A nanobody against a Bacillaceae recombinase family protein

The target is a recombinase family protein from Bacillaceae, possibly a single domain of it. The site lies along one helix and the loop and strand that follow. All structures and binding effects described here are computed, and none has been measured.

Target sequence: MLEQLKTAVGYVRFASLEDGGLQRSNAIVNYCTNKGILVEKILDDRESGYSPLVTRNGGCKLIDYVDSGEIDYIILSYLHELSRDNEELYHFLKLLKEKGIELIVLSSINIERSYFENLFKDFADRDFQLPRLERGYLYE

Starting nanobody: QVQLVESGGGLVQPGRSLRLSCAASGYTVSSYVNAWYRQAPGKQRELVASIFRSGDTNYADSVKGRFTISRDNGKNTVYLQMNSLKPEDTAVYYCNVQGGNYWGQGTQVTVSS

Structure prediction before any mutation:
């Protein structure tokens, strides 16, 4: 069963030194263990969620993985780790759909099904990858 | 056929060290993500440490700075060096490879005066 595994890249952004980012990284590993997914790498940054993803050390590598199209999943603990800039988030989700990459978010926090409709209501094109929300993997 | 065999557990006093080994067969340890988990009585199994294909490592907050995961590709073995052991480290330690239900049998570590 180790052949033909689905593969993923995880991404974590630390807001401060006391941030629980290691716990979030470990939640991604646990998710992948439980689902039989091979996590290629967990990328990380210590940047503002408002800094452009492409300018972050981990973020630019994440974009490289997406551009290659050689992974099946991107896995986050929280969506805001990727970006707090709605325009950047919108365009990133469009790129994921173009590349056939699924975004998985492990957060149980306050993301209702209408969240993305409200978040992106001012964008003309709704052709983007809706993230899959998975619960029960973050330990609090 | 994948097999993982843990060894190196035992009873030790607080502040001492132990080194756990996980002898792997049926796959190449450097080609996958390997991890150590532990389970204390009455607790859920928790991730302790991971080593990725690149050699990068992750640790649980409770063990960071005290435990080190490593591998020896020539022996196809994964290690967990456990320093400055505390009573709360008492658990059965399991070796794991991502990509299925491949776990070792576990090795008991007991840290007690």
């Amino acid at each position: 069963m180790l052949e033909q595994l689905k593969t993923a890249v995880g991404y974590v952004r630390f807001a401060s030194l006391e941030d629980g980012g290691l716990q979030r990284s470990n939640a991604i590993v646990n998710y992948c263990t439980n689902k039989g997914i091979l996590v290629e790498k967990i990328l990380d940054d210590r940047e503002s969620g408002y800094s452009p993803l492409v300018t972050r050390n981990g973020g630019c590598k994440l974009i490289d993985y997406v551009d290659s199209g050689e992974i099946d999943y991107i896995i986050l603990s929280y969506l805001h780790e990727l970006s707090r800039d709605n325009e950047e988030l919108y365009h990133f989700l469009k790129l994921l759909k173009e590349k056939g990459i699924e975004l998985i978010v492990l957060s149980s926090i306050n993301i209702e099904r209408s969240y993305f409709e409200n978040l992106f209501k001012d964008f003309a094109d709704r052709d983007f990858q809706l993230p899959r929300l998975e619960r029960g993997y973050l330990y609090e | 056929q994948v097999q993982l065999v843990e060894s190196g557990g035992g009873l030790v006093q607080p502040g001492r060290s132990l080194r756990l080994s996980c002898a792997a067969s049926g796959y190449t340890v450097s080609s996958y993500v390997n991890a150590w988990y532990r389970q204390a009585p009455g607790k859920q199994r928790e991730l302790v440490a991971s080593i990725f294909r690149s050699g990068d490592t992750n640790y649980a907050d409770s063990v960071k700075g005290r435990f080190t995961i490593s591998r020896d590709n020539g022996k196809n073995t994964v290690y967990l060096q456990m320093n400055s052991l505390k009573p709360e480290d008492t658990a059965v330690y399991y070796c794991n490879v991502q990509g299925g239900n491949y776990w070792g049998q576990g090795t008991q570590v007991t840290v007690s005066s």

Numbering is sequential along each chain and follows no antibody scheme. The target helix presents Leu22, Ser25, Asn26, Val29, Asn30 and Thr33, and the stretch beyond it runs from Leu38 to Ile42. Every swap is in the binder, and each mutant is built on the running best and compared with it.

The first mutant is Val33Leu, in CDR1, where the valine packs against target Leu38 and Val39. With this swap, binding would probably be improved. The leucine rests on target Val29 instead, and binder Gln98 picks up the contact with Leu38. The extra carbon seems to let a nonpolar side chain reach the helix. This becomes the running best.

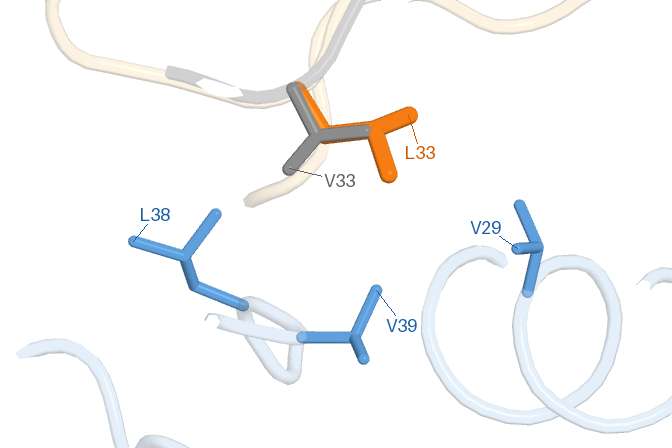
Val33Leu beside target Val29, Leu38 and Val39, with the old side chain gray, the new one orange and target residues blue. The close-ups each come from a single predicted structure, whose polar contacts are dashed; only those that persist from model to model count as bonds in the text.

Ser31Asp/Phe52Trp changes a CDR1 serine that grazes target Leu38 and a CDR2 phenylalanine that lies on target Val29, Val39 and Ile42. The pair is predicted to be strongly affinity-reducing. No reliable binding pose emerges. The larger ring may crowd its patch, or the new charge may sit badly beside a leucine. Neither swap is kept.

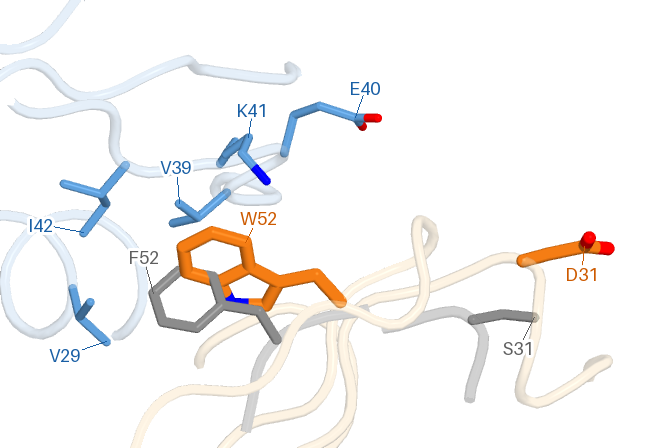
Ser31Asp/Phe52Trp, with target Val29 and Val39 through Ile42.

In Tyr59Arg/Gly99Arg, the CDR2 tyrosine hydrogen-bonds through its backbone to target Asn26, and the CDR3 glycine brushes target Leu2, Leu5 and Gly36. The interface is likely better than that of the running best. Arg59 keeps the backbone bond, while Arg99 finds no lasting partner. Binder Asn58 now meets target Leu22 and binder Asn101 bonds to the backbone of target Thr33, but binder Val2, Tyr27 and Tyr32 stop packing on target Leu2. A small shift toward the helix may be responsible, though neither arginine's own contacts explain the gain. Both are carried forward.

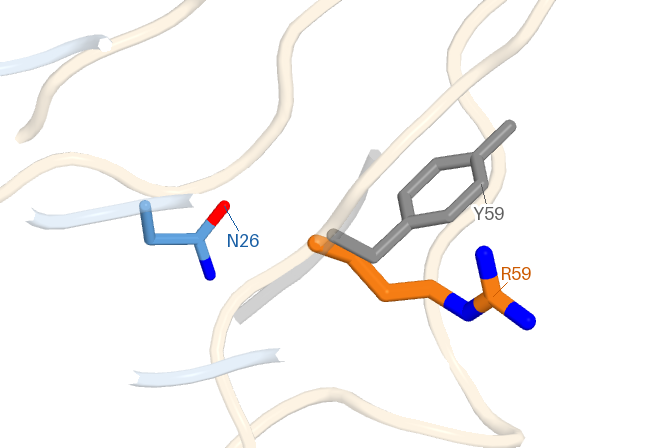
Tyr59Arg beside target Asn26.

Phe52Tyr adds a hydroxyl to the ring lying on target Val29, Val39 and Ile42. The expected effect on affinity is severely detrimental. The model cannot place this binder with confidence. A hydroxyl needs room and a hydrogen-bond partner, and this nonpolar patch may offer neither. Phe52 stays.

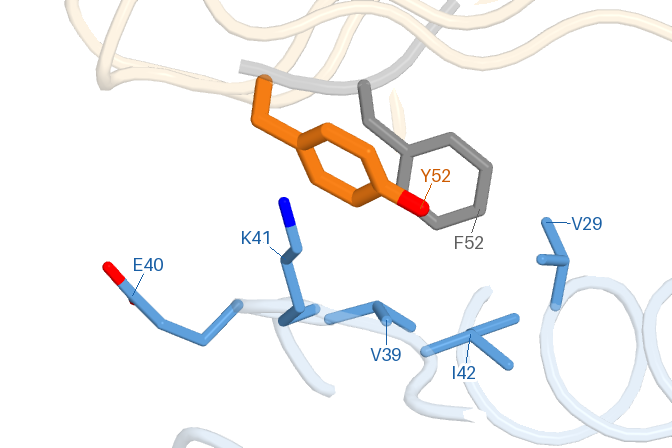
Phe52Tyr, with target Val29 and Val39 through Ile42.

Leu33Arg replaces the leucine resting on target Val29. If this swap were made, binding would probably be badly compromised. There is no dependable pose, plausibly because a long, charged side chain would have to shed water against a hydrophobic surface. The leucine remains.

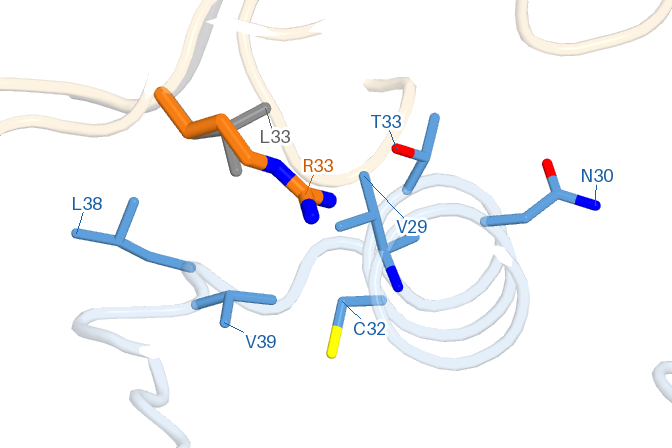
Leu33Arg laid onto the earlier design's pose, with target Val29, Asn30, Cys32, Thr33, Leu38 and Val39.

Tyr32Val/Leu33Ser shrinks two CDR1 neighbors, the tyrosine on target Leu5 and Leu38 and the leucine on target Val29. The prediction marks it as sharply affinity-reducing. No convincing complex forms in the model. Together the swaps probably remove too much nonpolar surface, though their shares cannot be separated. The running best is unchanged.

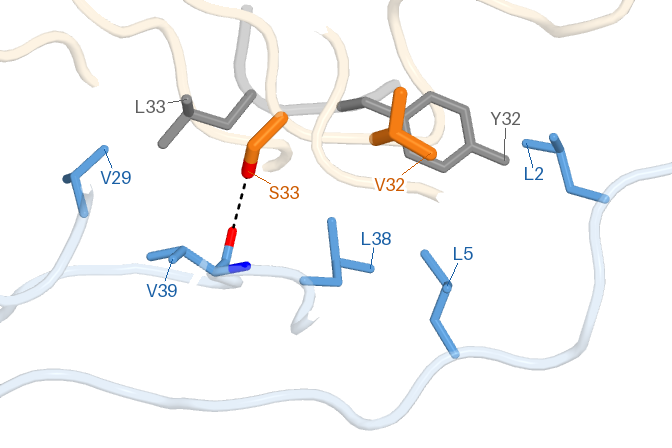
Tyr32Val/Leu33Ser, with target Leu2, Leu5, Val29, Leu38 and Val39.

Asn58Leu/Asn101Asp alters a CDR2 asparagine touching target Leu22 and a CDR3 asparagine that packs on target Thr33 and bonds to its backbone. The modelled interface improves on that of the running best. Leu58 spreads across target Leu22, Ser25 and Asn26, while Asp101 holds no steady contact. Binder Asp61 also reaches Leu22, and binder Phe52 trades target Val29 for Lys41. Broader packing on the helix is a plausible cause, although the leucine is not tested alone. This mutant becomes the running best.

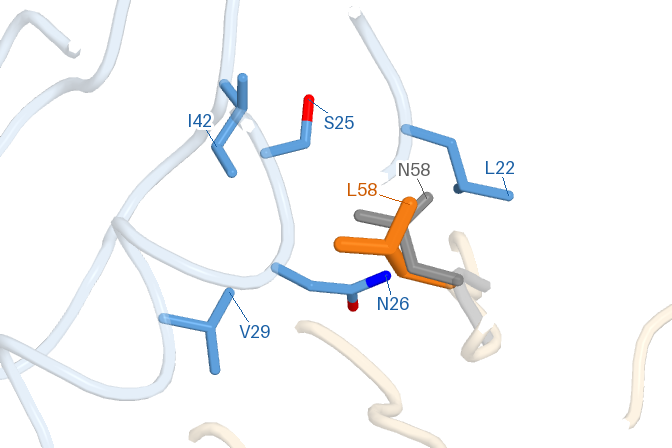
Asn58Leu, with target Leu22, Ser25, Asn26, Val29 and Ile42.

Arg99Ala/Gly100Val changes two CDR3 residues, neither in regular contact with the target. The computed effect on affinity is highly detrimental. Ala99 only skims target Leu5 and Gly36, and Val100 stays clear. Binder Tyr27 and Tyr32 return to target Leu2, and binder Lys64 forms a salt bridge with target Glu18, while binder Arg53 stops packing on target Glu40. These contacts do not explain so large a drop, and replacing the flexible glycine may strain the loop. Both swaps are discarded.

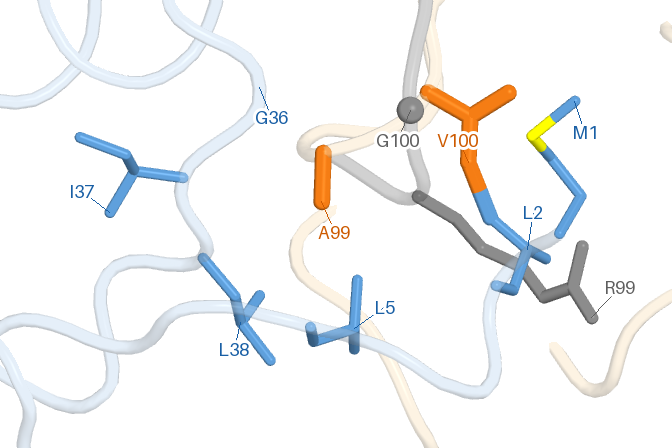
Arg99Ala/Gly100Val, with target Met1, Leu2, Leu5, Gly36, Ile37 and Leu38.

Leu33Met/Arg99Phe exchanges the leucine on target Val29 and the CDR3 arginine that has no fixed partner. Binding would probably be greatly weakened. The pose becomes uncertain. Methionine is nonpolar but longer and more flexible than leucine, so it may fit less well, or the new ring may disturb CDR3. The pair is set aside.

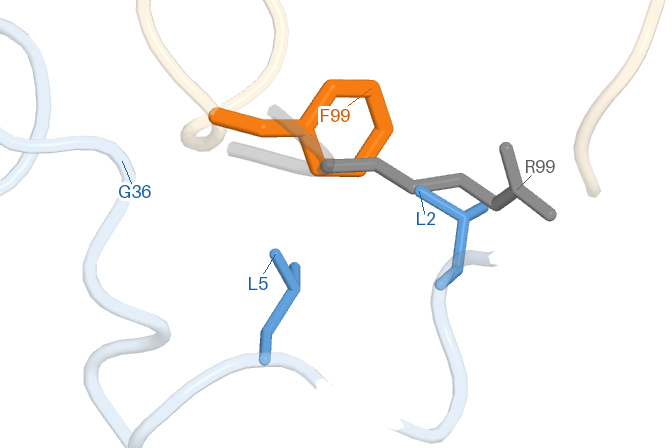
Arg99Phe, with target Leu2, Leu5 and Gly36.

Leu33Asp puts an acid in place of the leucine on target Val29. It is predicted to reduce affinity steeply. Asp33 packs on target Leu38 and hydrogen-bonds to the backbone of Val39. Binder Phe52 and Leu58 gain target Val29, and binder Tyr32 gains target Leu2. In exchange, Phe52 leaves target Lys41, Arg53 loses its packing on target Glu40, and Arg59 loses its bond to target Asn26. One new hydrogen bond probably cannot pay for burying a charge and unsettling CDR2. Leu33 is retained.

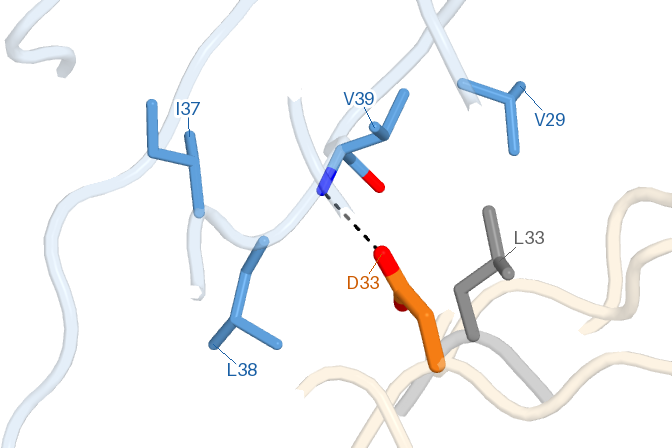
Leu33Asp, with target Val29, Ile37, Leu38 and Val39.

Ser31Ala/Ser50Gln changes two serines with only glancing contacts, the first in CDR1 by target Leu38 and the second in CDR2 by target Val29. The interface is likely far worse than that of the running best. No trustworthy pose is found. Position 50 faces the helix and may lack room for glutamine, though the alanine could also contribute. Both serines stay.

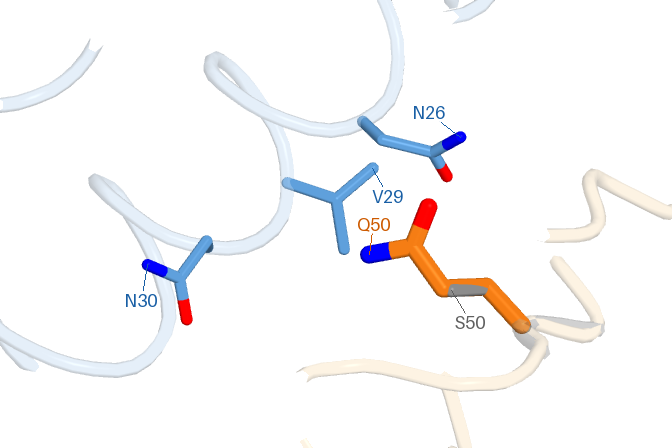
Ser50Gln laid onto the earlier design's pose, with target Asn26, Val29 and Asn30.

Tyr32Asn/Phe52Leu removes two rings, one on target Leu5 and Leu38 and the other on target Val39, Lys41 and Ile42. A large detrimental effect on affinity is expected. The binder has no well-defined placement, perhaps because the smaller side chains leave both patches poorly covered. Neither swap goes forward.

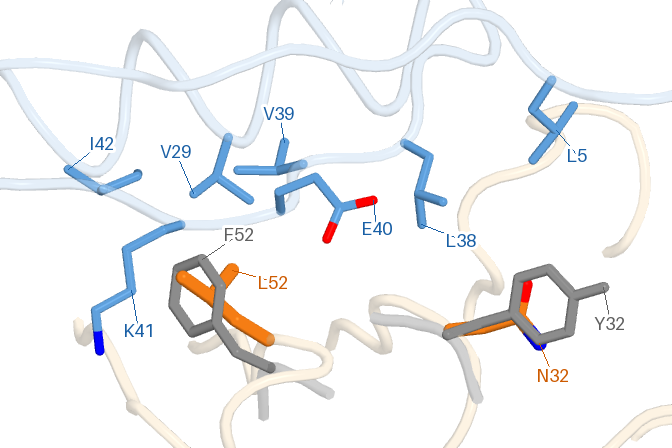
Tyr32Asn/Phe52Leu, with target Leu5, Val29 and Leu38 through Ile42.

Ser50Ile/Arg59Tyr enlarges the serine near target Val29 and restores tyrosine where the binder backbone bonds to target Asn26. With these swaps, binding would probably suffer heavily. The model settles on no clear pose. Earlier designs make that bond with Tyr59, so crowding by the branched isoleucine is the likelier cause, though this is not isolated. The running best stands.

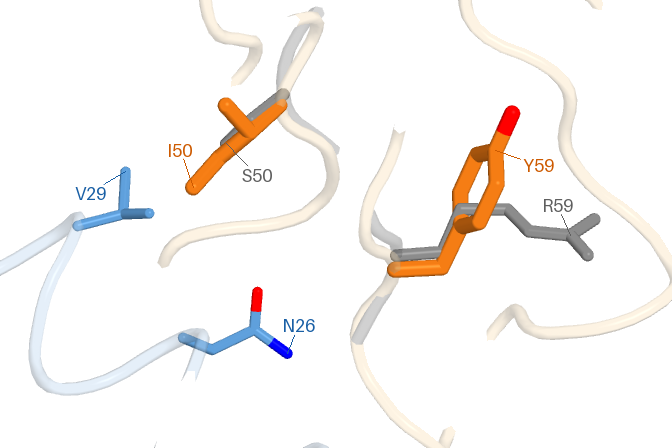
Ser50Ile/Arg59Tyr laid onto the earlier design's pose, with target Asn26 and Val29.

Leu58Pro replaces the leucine covering target Leu22, Ser25 and Asn26. The computed verdict is strongly affinity-reducing. A credible pose is lacking. Proline has less reach and constrains the backbone, which could distort the neighboring bond from binder Arg59 to target Asn26. Leu58 is kept.

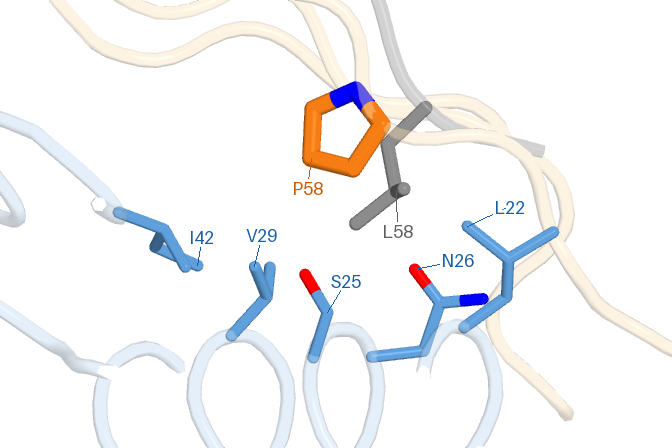
Leu58Pro, with target Leu22, Ser25, Asn26, Val29 and Ile42.

Leu58Asp/Gln98Asn changes that same leucine and shortens a CDR3 glutamine, which bonds to target Thr33 and the backbones of Val29 and Val39 while packing on Leu38. The predicted interface is much poorer than that of the running best. The binder adopts a different pose, with Asp58 in a salt bridge to target Lys41 and Asn98 bonded backbone to backbone with target Ser68. Losing nonpolar packing and the glutamine's reach together may release the original arrangement. The mutant is dropped.

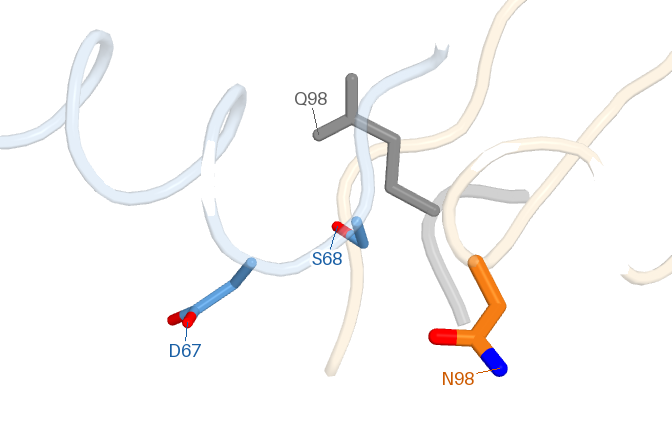
Gln98Asn with the old binder laid onto the new pose, beside target Asp67 and Ser68.

Leu33Ser/Ser50Trp shrinks the leucine on target Val29 and enlarges the serine that just reaches the same residue. The modelled effect on affinity is very detrimental. No pose can be assigned with confidence. Bulk at position 50 apparently cannot stand in for the leucine and may itself clash with the helix. These swaps are not kept.

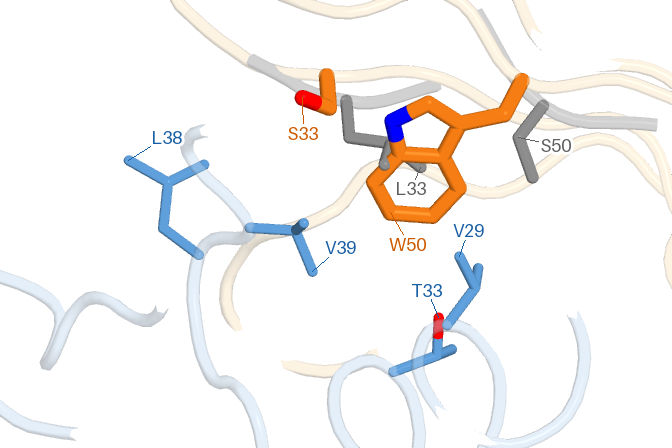
Leu33Ser/Ser50Trp, with target Val29, Thr33, Leu38 and Val39.

The best design overall is Val33Leu/Asn58Leu/Tyr59Arg/Gly99Arg/Asn101Asp. It is predicted to bind far better than the starting nanobody, and its interface is modelled with confidence.

Final nanobody: QVQLVESGGGLVQPGRSLRLSCAASGYTVSSYLNAWYRQAPGKQRELVASIFRSGDTLRADSVKGRFTISRDNGKNTVYLQMNSLKPEDTAVYYCNVQRGDYWGQGTQVTVSS

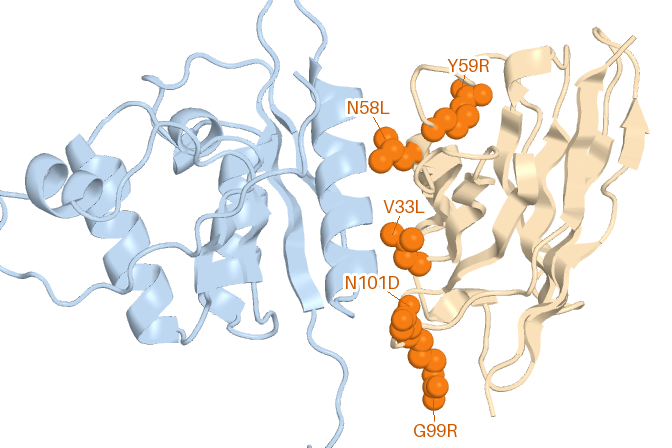
The whole final complex, with the target pale blue, the binder pale orange and the side chains that differ from the start as orange spheres.

The predictions favor a binder that covers this target's nonpolar patches with closely fitted side chains. That means leucine at binder position 33 against target Val29, leucine at 58 along target Leu22, Ser25 and Asn26, and phenylalanine at 52 over target Val39, Lys41 and Ile42. Binder Tyr32 covers target Leu5 and Leu38, and framework Leu47, Asp61 and Trp103 add packing along the helix.

Polar contacts complete the modelled interface. Binder Gln98 bridges the target's helix and loop, Tyr37 bonds to target Asn30 and Thr33, and the backbone at 59 bonds to target Asn26. Binder Arg53 and Asp56 pair with target Glu40 and Lys41, respectively.

The clearest things to avoid, each predicted from a single swap, are a charge at binder position 33, a hydroxyl on the ring at 52 and proline at 58. Paired swaps argue more tentatively against enlarging Ser50, shrinking Tyr32 or Gln98, resizing Phe52, and altering Arg99 or Gly100, even though those last two make no steady contact with the target.